A nanobody against an HPr domain-containing protein

The site on this HPr domain-containing protein from Bacillales poses a problem of mixed chemistry. Its helices present methionine, leucine and valine beside polar and charged groups, so a partner must cover nonpolar surface without leaving those groups deprived of hydrogen bonds. All structures and binding effects described here are computed, and none has been measured.

The target sequence is: MKEIISTNVLVQNRFTMKKMLEIYQVAKQFEGTTYLYSKHKAVDASNLSKLVSFLLTVKPQTTLKIIVEGNEVQKHLEEIKEMCSNHVSVLRMSEKRLINSAETFQL

The starting nanobody is: QLQLVESGGGLVQAGGSLRLSCTASGSTYGMGWFRQGPGKEREFVAYIIISSGKTYYADSVKGRFTISRDNAKNTLYLQMNSLKSEDTAVYYCAAEPPNPSDGEDVWGKGTRVTVSS

Numbering runs sequentially along each chain, with no antibody scheme. Initially, binder Phe34, Phe44, Tyr47 and Tyr56 cover a patch that includes target Met17, Leu21, Leu48, Val52 and Leu56, while binder Glu96 and Asp105 hydrogen-bond to the target backbone. Each candidate is made from, and compared with, the best design so far, called the template.

With Y29F+I49T+S52I, predicted affinity falls. Binder Tyr29 rests against target Lys18 in the template, while the other two positions make no steady contact. The candidate cannot be placed reliably, and the loss cannot be assigned to one substitution.

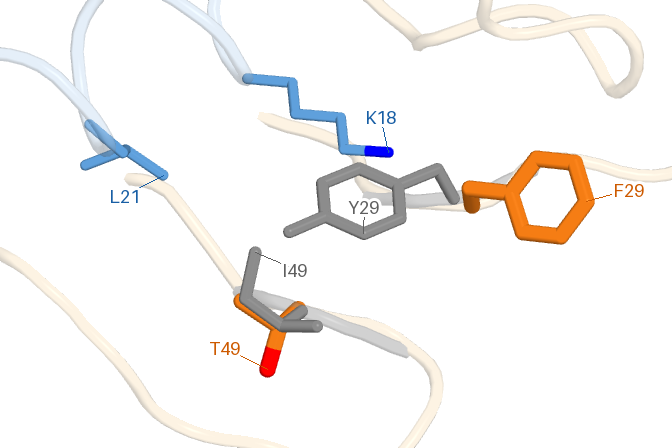
Y29F and I49T are shown with old side chains in gray, new ones in orange, and target Lys18 and Leu21 in blue. Each close-up shows one of several predicted models, with close polar atoms joined by dashes; the description keeps to bonds found in a majority of the models.

S52I alone is also predicted to bind more weakly. Neither serine nor isoleucine steadily touches the target, so the contacts do not explain the loss.

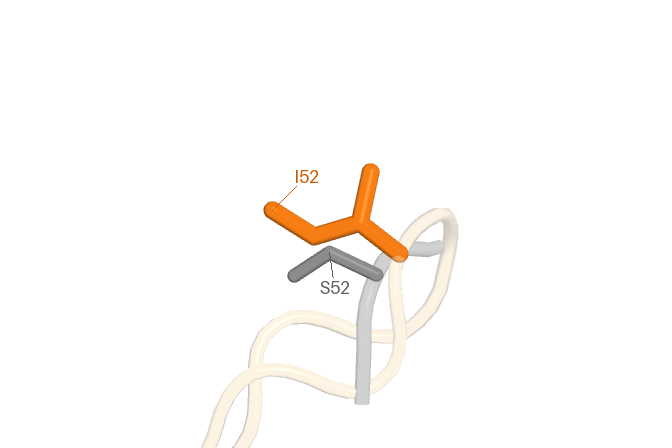
S52I is shown with no target residue close enough to draw.

T55I raises predicted affinity and enters the template. The side chain stays branched and loses its hydroxyl, but has no lasting target contact before or after. The benefit may be indirect.

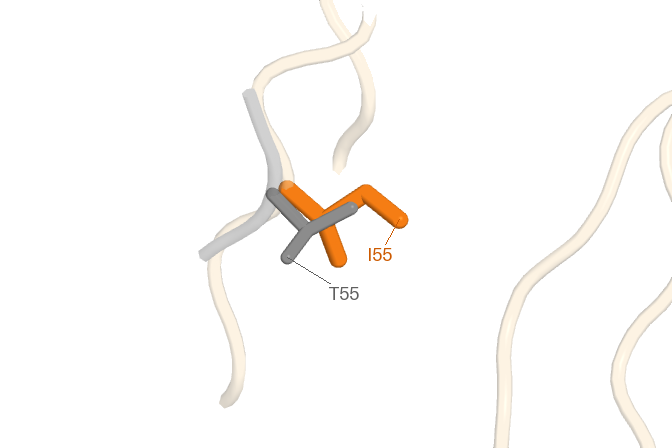
T55I is shown with no target residue within drawing range.

Y56G lowers predicted affinity sharply. In the template, the tyrosine lies against target Leu21 and Leu48 and hydrogen-bonds to Gln25, serving nonpolar and polar neighbours at once. Glycine has no side chain for either job, which may be why no dependable pose emerges.

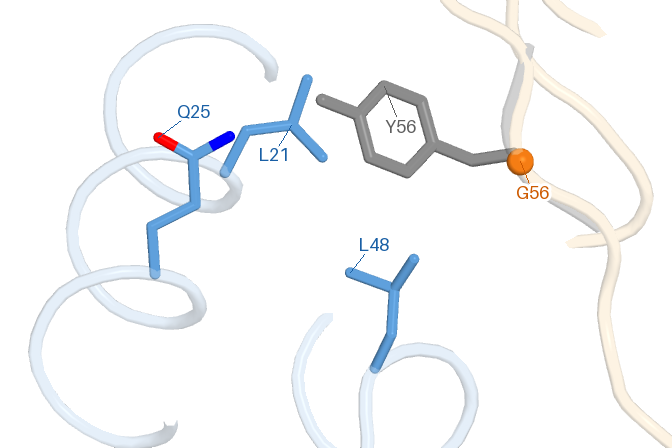
Y56G is overlaid on the template pose beside target Leu21, Gln25 and Leu48.

The Y47R candidate is predicted to bind far more weakly. Binder Tyr47 covers target Met17 and Leu21, whereas the arginine variant has no convincing placement. Exchanging an aromatic ring for a charge probably suits this greasy surface poorly.

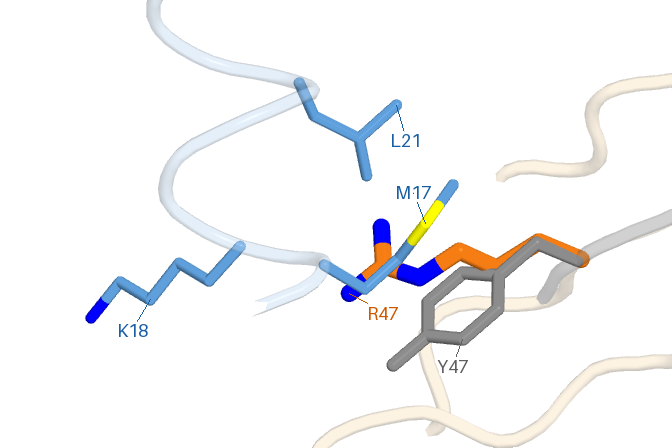
Y47R is overlaid on the template pose beside target Met17, Lys18 and Leu21.

Predicted affinity falls steeply with Y56N+E96R+D105G. Besides the Tyr56 ring, the binder loses Glu96 and Asp105, which bond to the backbone of target Lys18 and Met17, respectively. The resulting pose is uncertain, and any of these losses could matter.

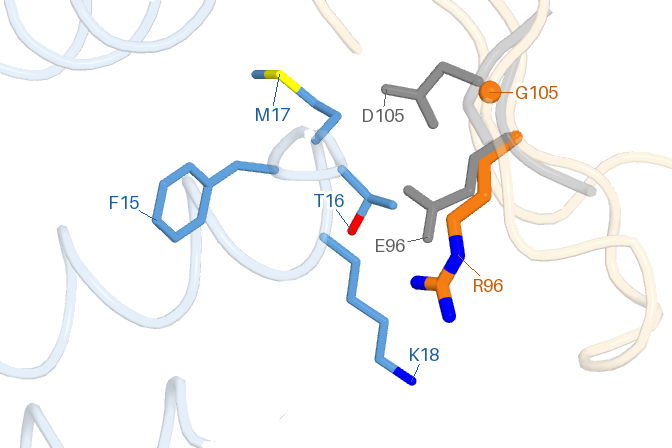
E96R and D105G are overlaid on the template pose beside target Phe15, Thr16, Met17 and Lys18.

With D105L, predicted affinity rises, and the leucine is carried forward. Aspartate's contact with target Thr16 and its hydrogen bond to the Met17 backbone give way to packing against Met17. Leucine plausibly matches methionine well and avoids the cost of stripping water from a carboxylate. Elsewhere, binder Phe34 reaches target Val52 and binder Arg42 gains a backbone hydrogen bond to target Ser53, although some other packing is lost.

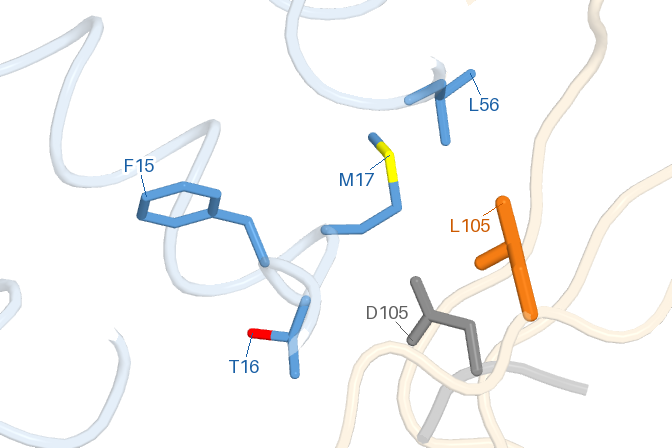
D105L is shown with target Phe15, Thr16, Met17 and Leu56.

Y29F+E96G+L105Y brings a large fall in predicted affinity. The original residues engage target Met17 and Lys18, but the candidate adopts a different pose. Binder Phe29 meets target Tyr35, Tyr37, Ala42 and Ile67, binder Tyr105 meets the target's own Phe105, and the new glycine has no steady partner. Losing the bond from binder Glu96 to the target Met17 backbone may contribute, though its effect is not isolated.

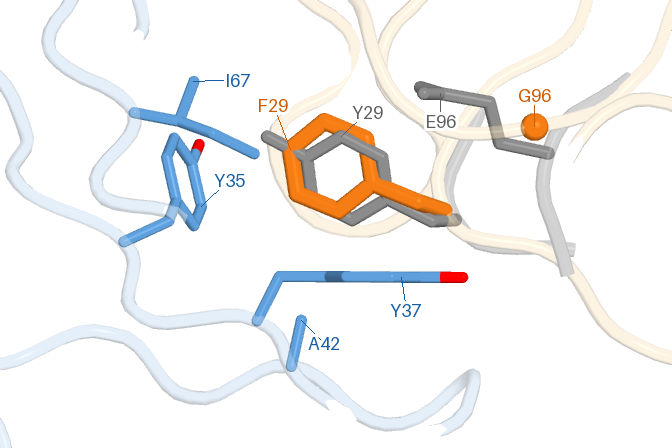
Y29F and E96G are shown with target Tyr35, Tyr37, Ala42 and Ile67, with the old binder overlaid on the new pose.

D102S leaves predicted affinity about the same and is not kept. Both residues only graze target Arg14, suggesting that the aspartate gains little from the nearby positive charge.

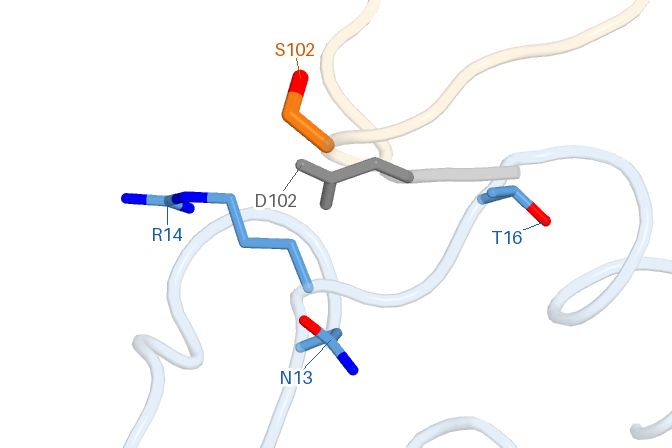
D102S is shown with target Asn13, Arg14 and Thr16.

Predicted affinity also holds level with L105I, so leucine stays. Where leucine presses against target Met17, its isomer only brushes Met17 and Leu56. Close packing on that methionine therefore seems dispensable at this position.

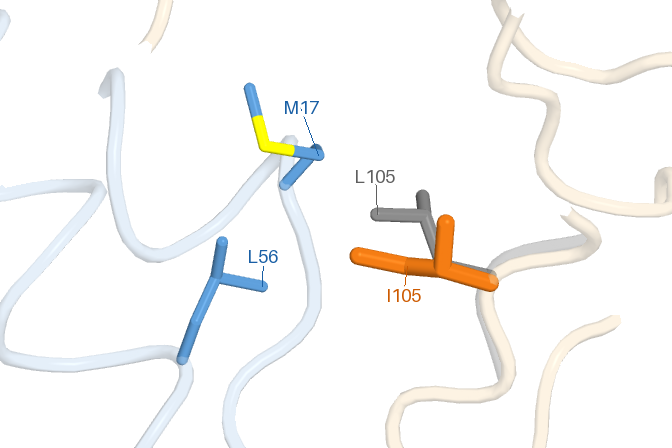
L105I is shown with target Met17 and Leu56.

S51E+N99D+L105Y is predicted to bind more weakly. Binder Tyr105 trades leucine's contact with target Met17 for packing on Arg14, Met20 and Leu56 and a hydrogen bond to the Phe15 backbone. Binder Glu51 finds no steady partner, and Asp99 only skims target Arg14. Either the bulky ring or the added charges could outweigh the new contacts.

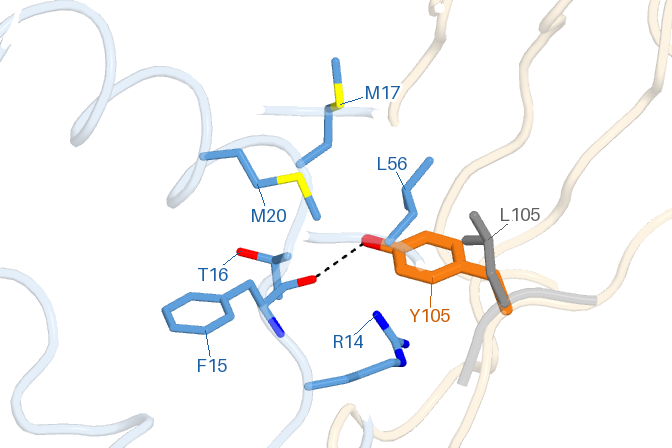
L105Y is shown with target Arg14, Phe15, Met17, Met20 and Leu56, with the old binder overlaid on the new pose.

K54T+Y56G+P98E is predicted to bind more tightly, and all three substitutions join the template. Binder Tyr56 had covered target Leu21, Tyr24, Gln25 and Leu48, while glycine scarcely reaches the two leucines. Binder Thr54 stays peripheral, and Glu98 has no steady contact. Several other contacts disappear, but binder Lys62 gains a hydrogen bond to target Tyr24, perhaps through a small shift in fit. Since Y56G alone was strongly unfavourable, its effect appears to depend on its companions or on the leucine since introduced at binder position 105.

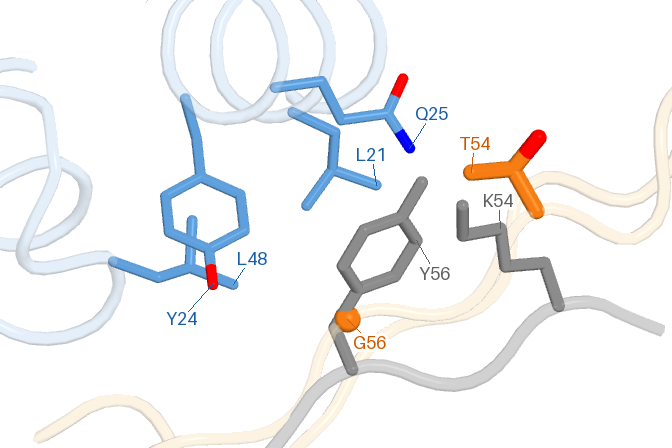
Y56G and K54T are shown with target Leu21, Tyr24, Gln25 and Leu48.

P100S makes little difference to predicted affinity, and proline is retained. Its faint contact with target Thr16 vanishes, as do the hydrogen bonds from binder Lys62 and Glu96. New packing, by binder Glu96 on target Thr16 and binder Leu105 on target Met17, may compensate.

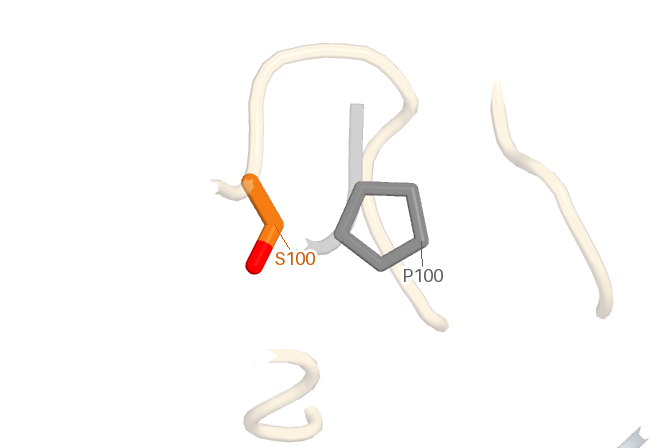
P100S is shown with no target residue near enough to include.

With G56I, predicted affinity falls a long way. Isoleucine packs against target Leu21 and Leu48, which glycine hardly touches, but binder Ile49, Lys62 and Leu105 lose their respective contacts with target Lys18, Tyr24 and Leu56. A branched side chain here may fill local space at the expense of the wider fit.

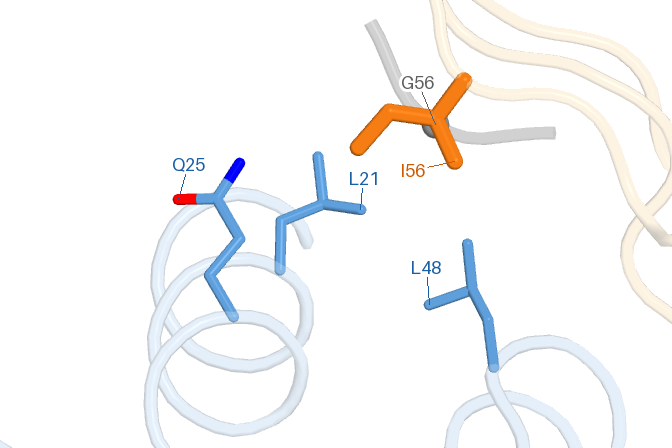
G56I is shown with target Leu21, Gln25 and Leu48.

I49R is predicted to bind much more weakly. Binder Ile49, initially without a steady partner, now lies against target Lys18 and Leu21. Arginine would bring positive charge beside a lysine and a nonpolar leucine, a likely mismatch, although there is no reliable pose to confirm it.

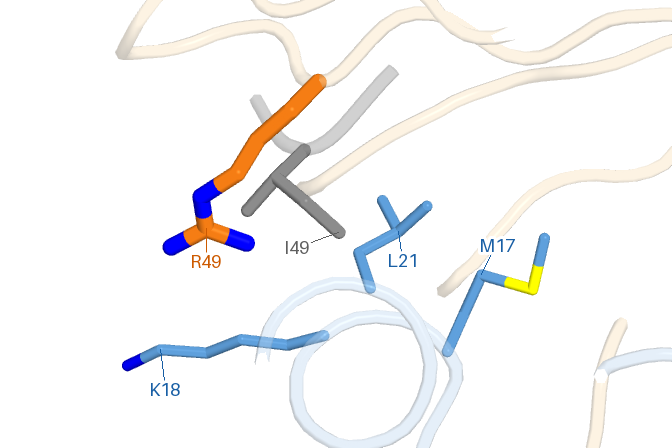
I49R is shown with target Met17, Lys18 and Leu21.

For Y47M+E96V+S101F, predicted affinity falls heavily. Binder Tyr47 and Glu96, both partners of target Met17, are replaced together, and a large ring succeeds a serine that just reaches target Asn13. The candidate has no settled placement, and the three effects cannot be separated.

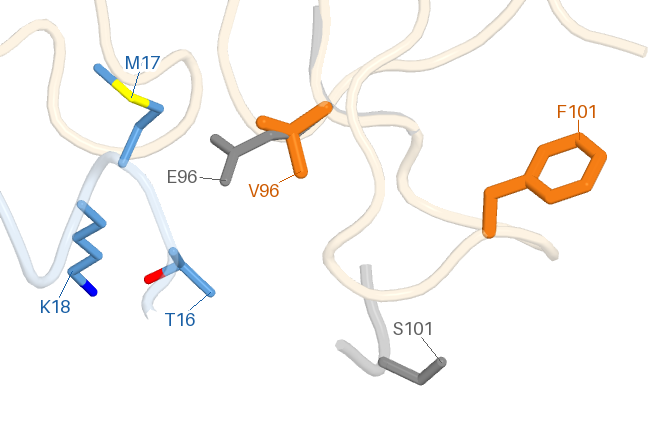
E96V and S101F are overlaid on the template pose beside target Thr16, Met17 and Lys18.

Y47V lowers predicted affinity greatly. Valine still touches target Met17, as tyrosine does, but the bond from binder Lys62 to target Tyr24 is lost. Nonpolar character alone seems insufficient, and the ring's size and shape may help seat the binder.

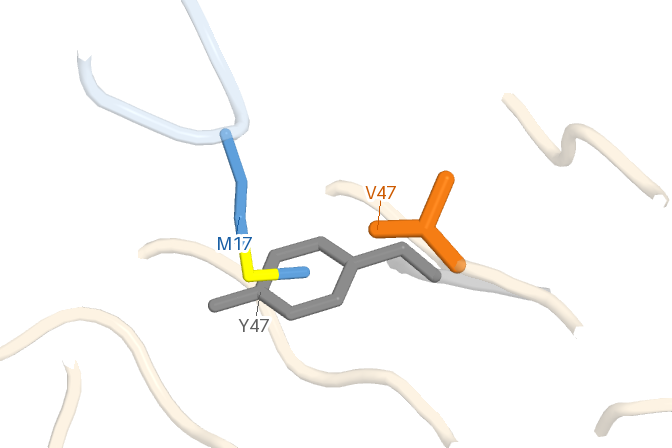
Y47V is shown with target Met17.

L105Y on its own is predicted to bind far more weakly. Tyrosine keeps leucine's current contact with target Leu56, adds target Arg14 and bonds to the Met17 backbone. However, binder Phe44 leaves target Met17 and binder Lys62 leaves target Tyr24, suggesting that the larger ring disturbs the surrounding interface.

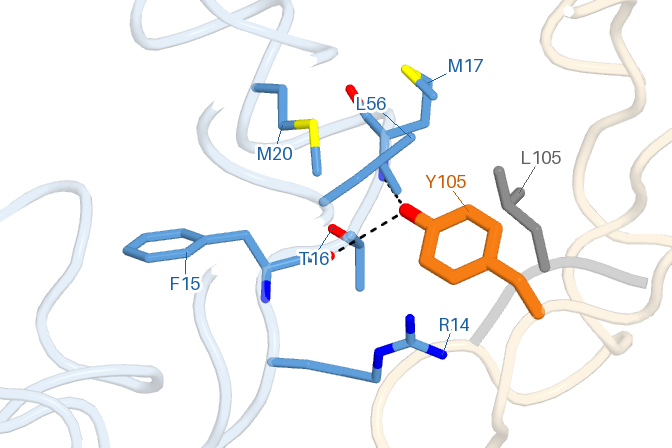
L105Y is shown with target Arg14, Phe15, Thr16, Met17, Met20 and Leu56.

The best design carries K54T+T55I+Y56G+P98E+D105L. It is predicted to bind far more tightly than the starting nanobody, with moderate confidence in the modelled interface.

Its sequence is: QLQLVESGGGLVQAGGSLRLSCTASGSTYGMGWFRQGPGKEREFVAYIIISSGTIGYADSVKGRFTISRDNAKNTLYLQMNSLKSEDTAVYYCAAEPENPSDGELVWGKGTRVTVSS

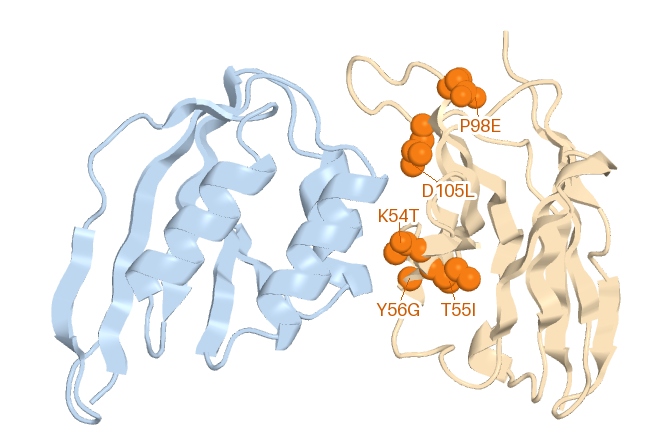
The final complex shows the target in pale blue, the binder in pale orange, and side chains that differ from the start as orange spheres.

The predictions favor a nonpolar surface fitted around target Met17 and its neighbours. Binder Phe44 covers target Met17, Leu48, Ser49 and Val52, and binder Phe34 covers target Val52 and Leu56, though neither phenylalanine is varied. Among the residues tried, the binder does best with aromatic Tyr47 against target Met17, aliphatic Ile49 against target Lys18 and Leu21, and leucine or isoleucine at position 105. Around this core, binder Tyr29 rests on target Lys18, while binder Glu96 and Lys62 bond to the target's Met17 backbone and Tyr24, although one candidate loses both bonds at no evident cost.

The predictions disfavor arginine at binder positions 47 and 49, valine at 47 and tyrosine at 105. Binder position 56 depends on context, preferring tyrosine to glycine in an early template and glycine to isoleucine in the final one. Added bulk is best avoided where it gains local contacts but displaces those around it.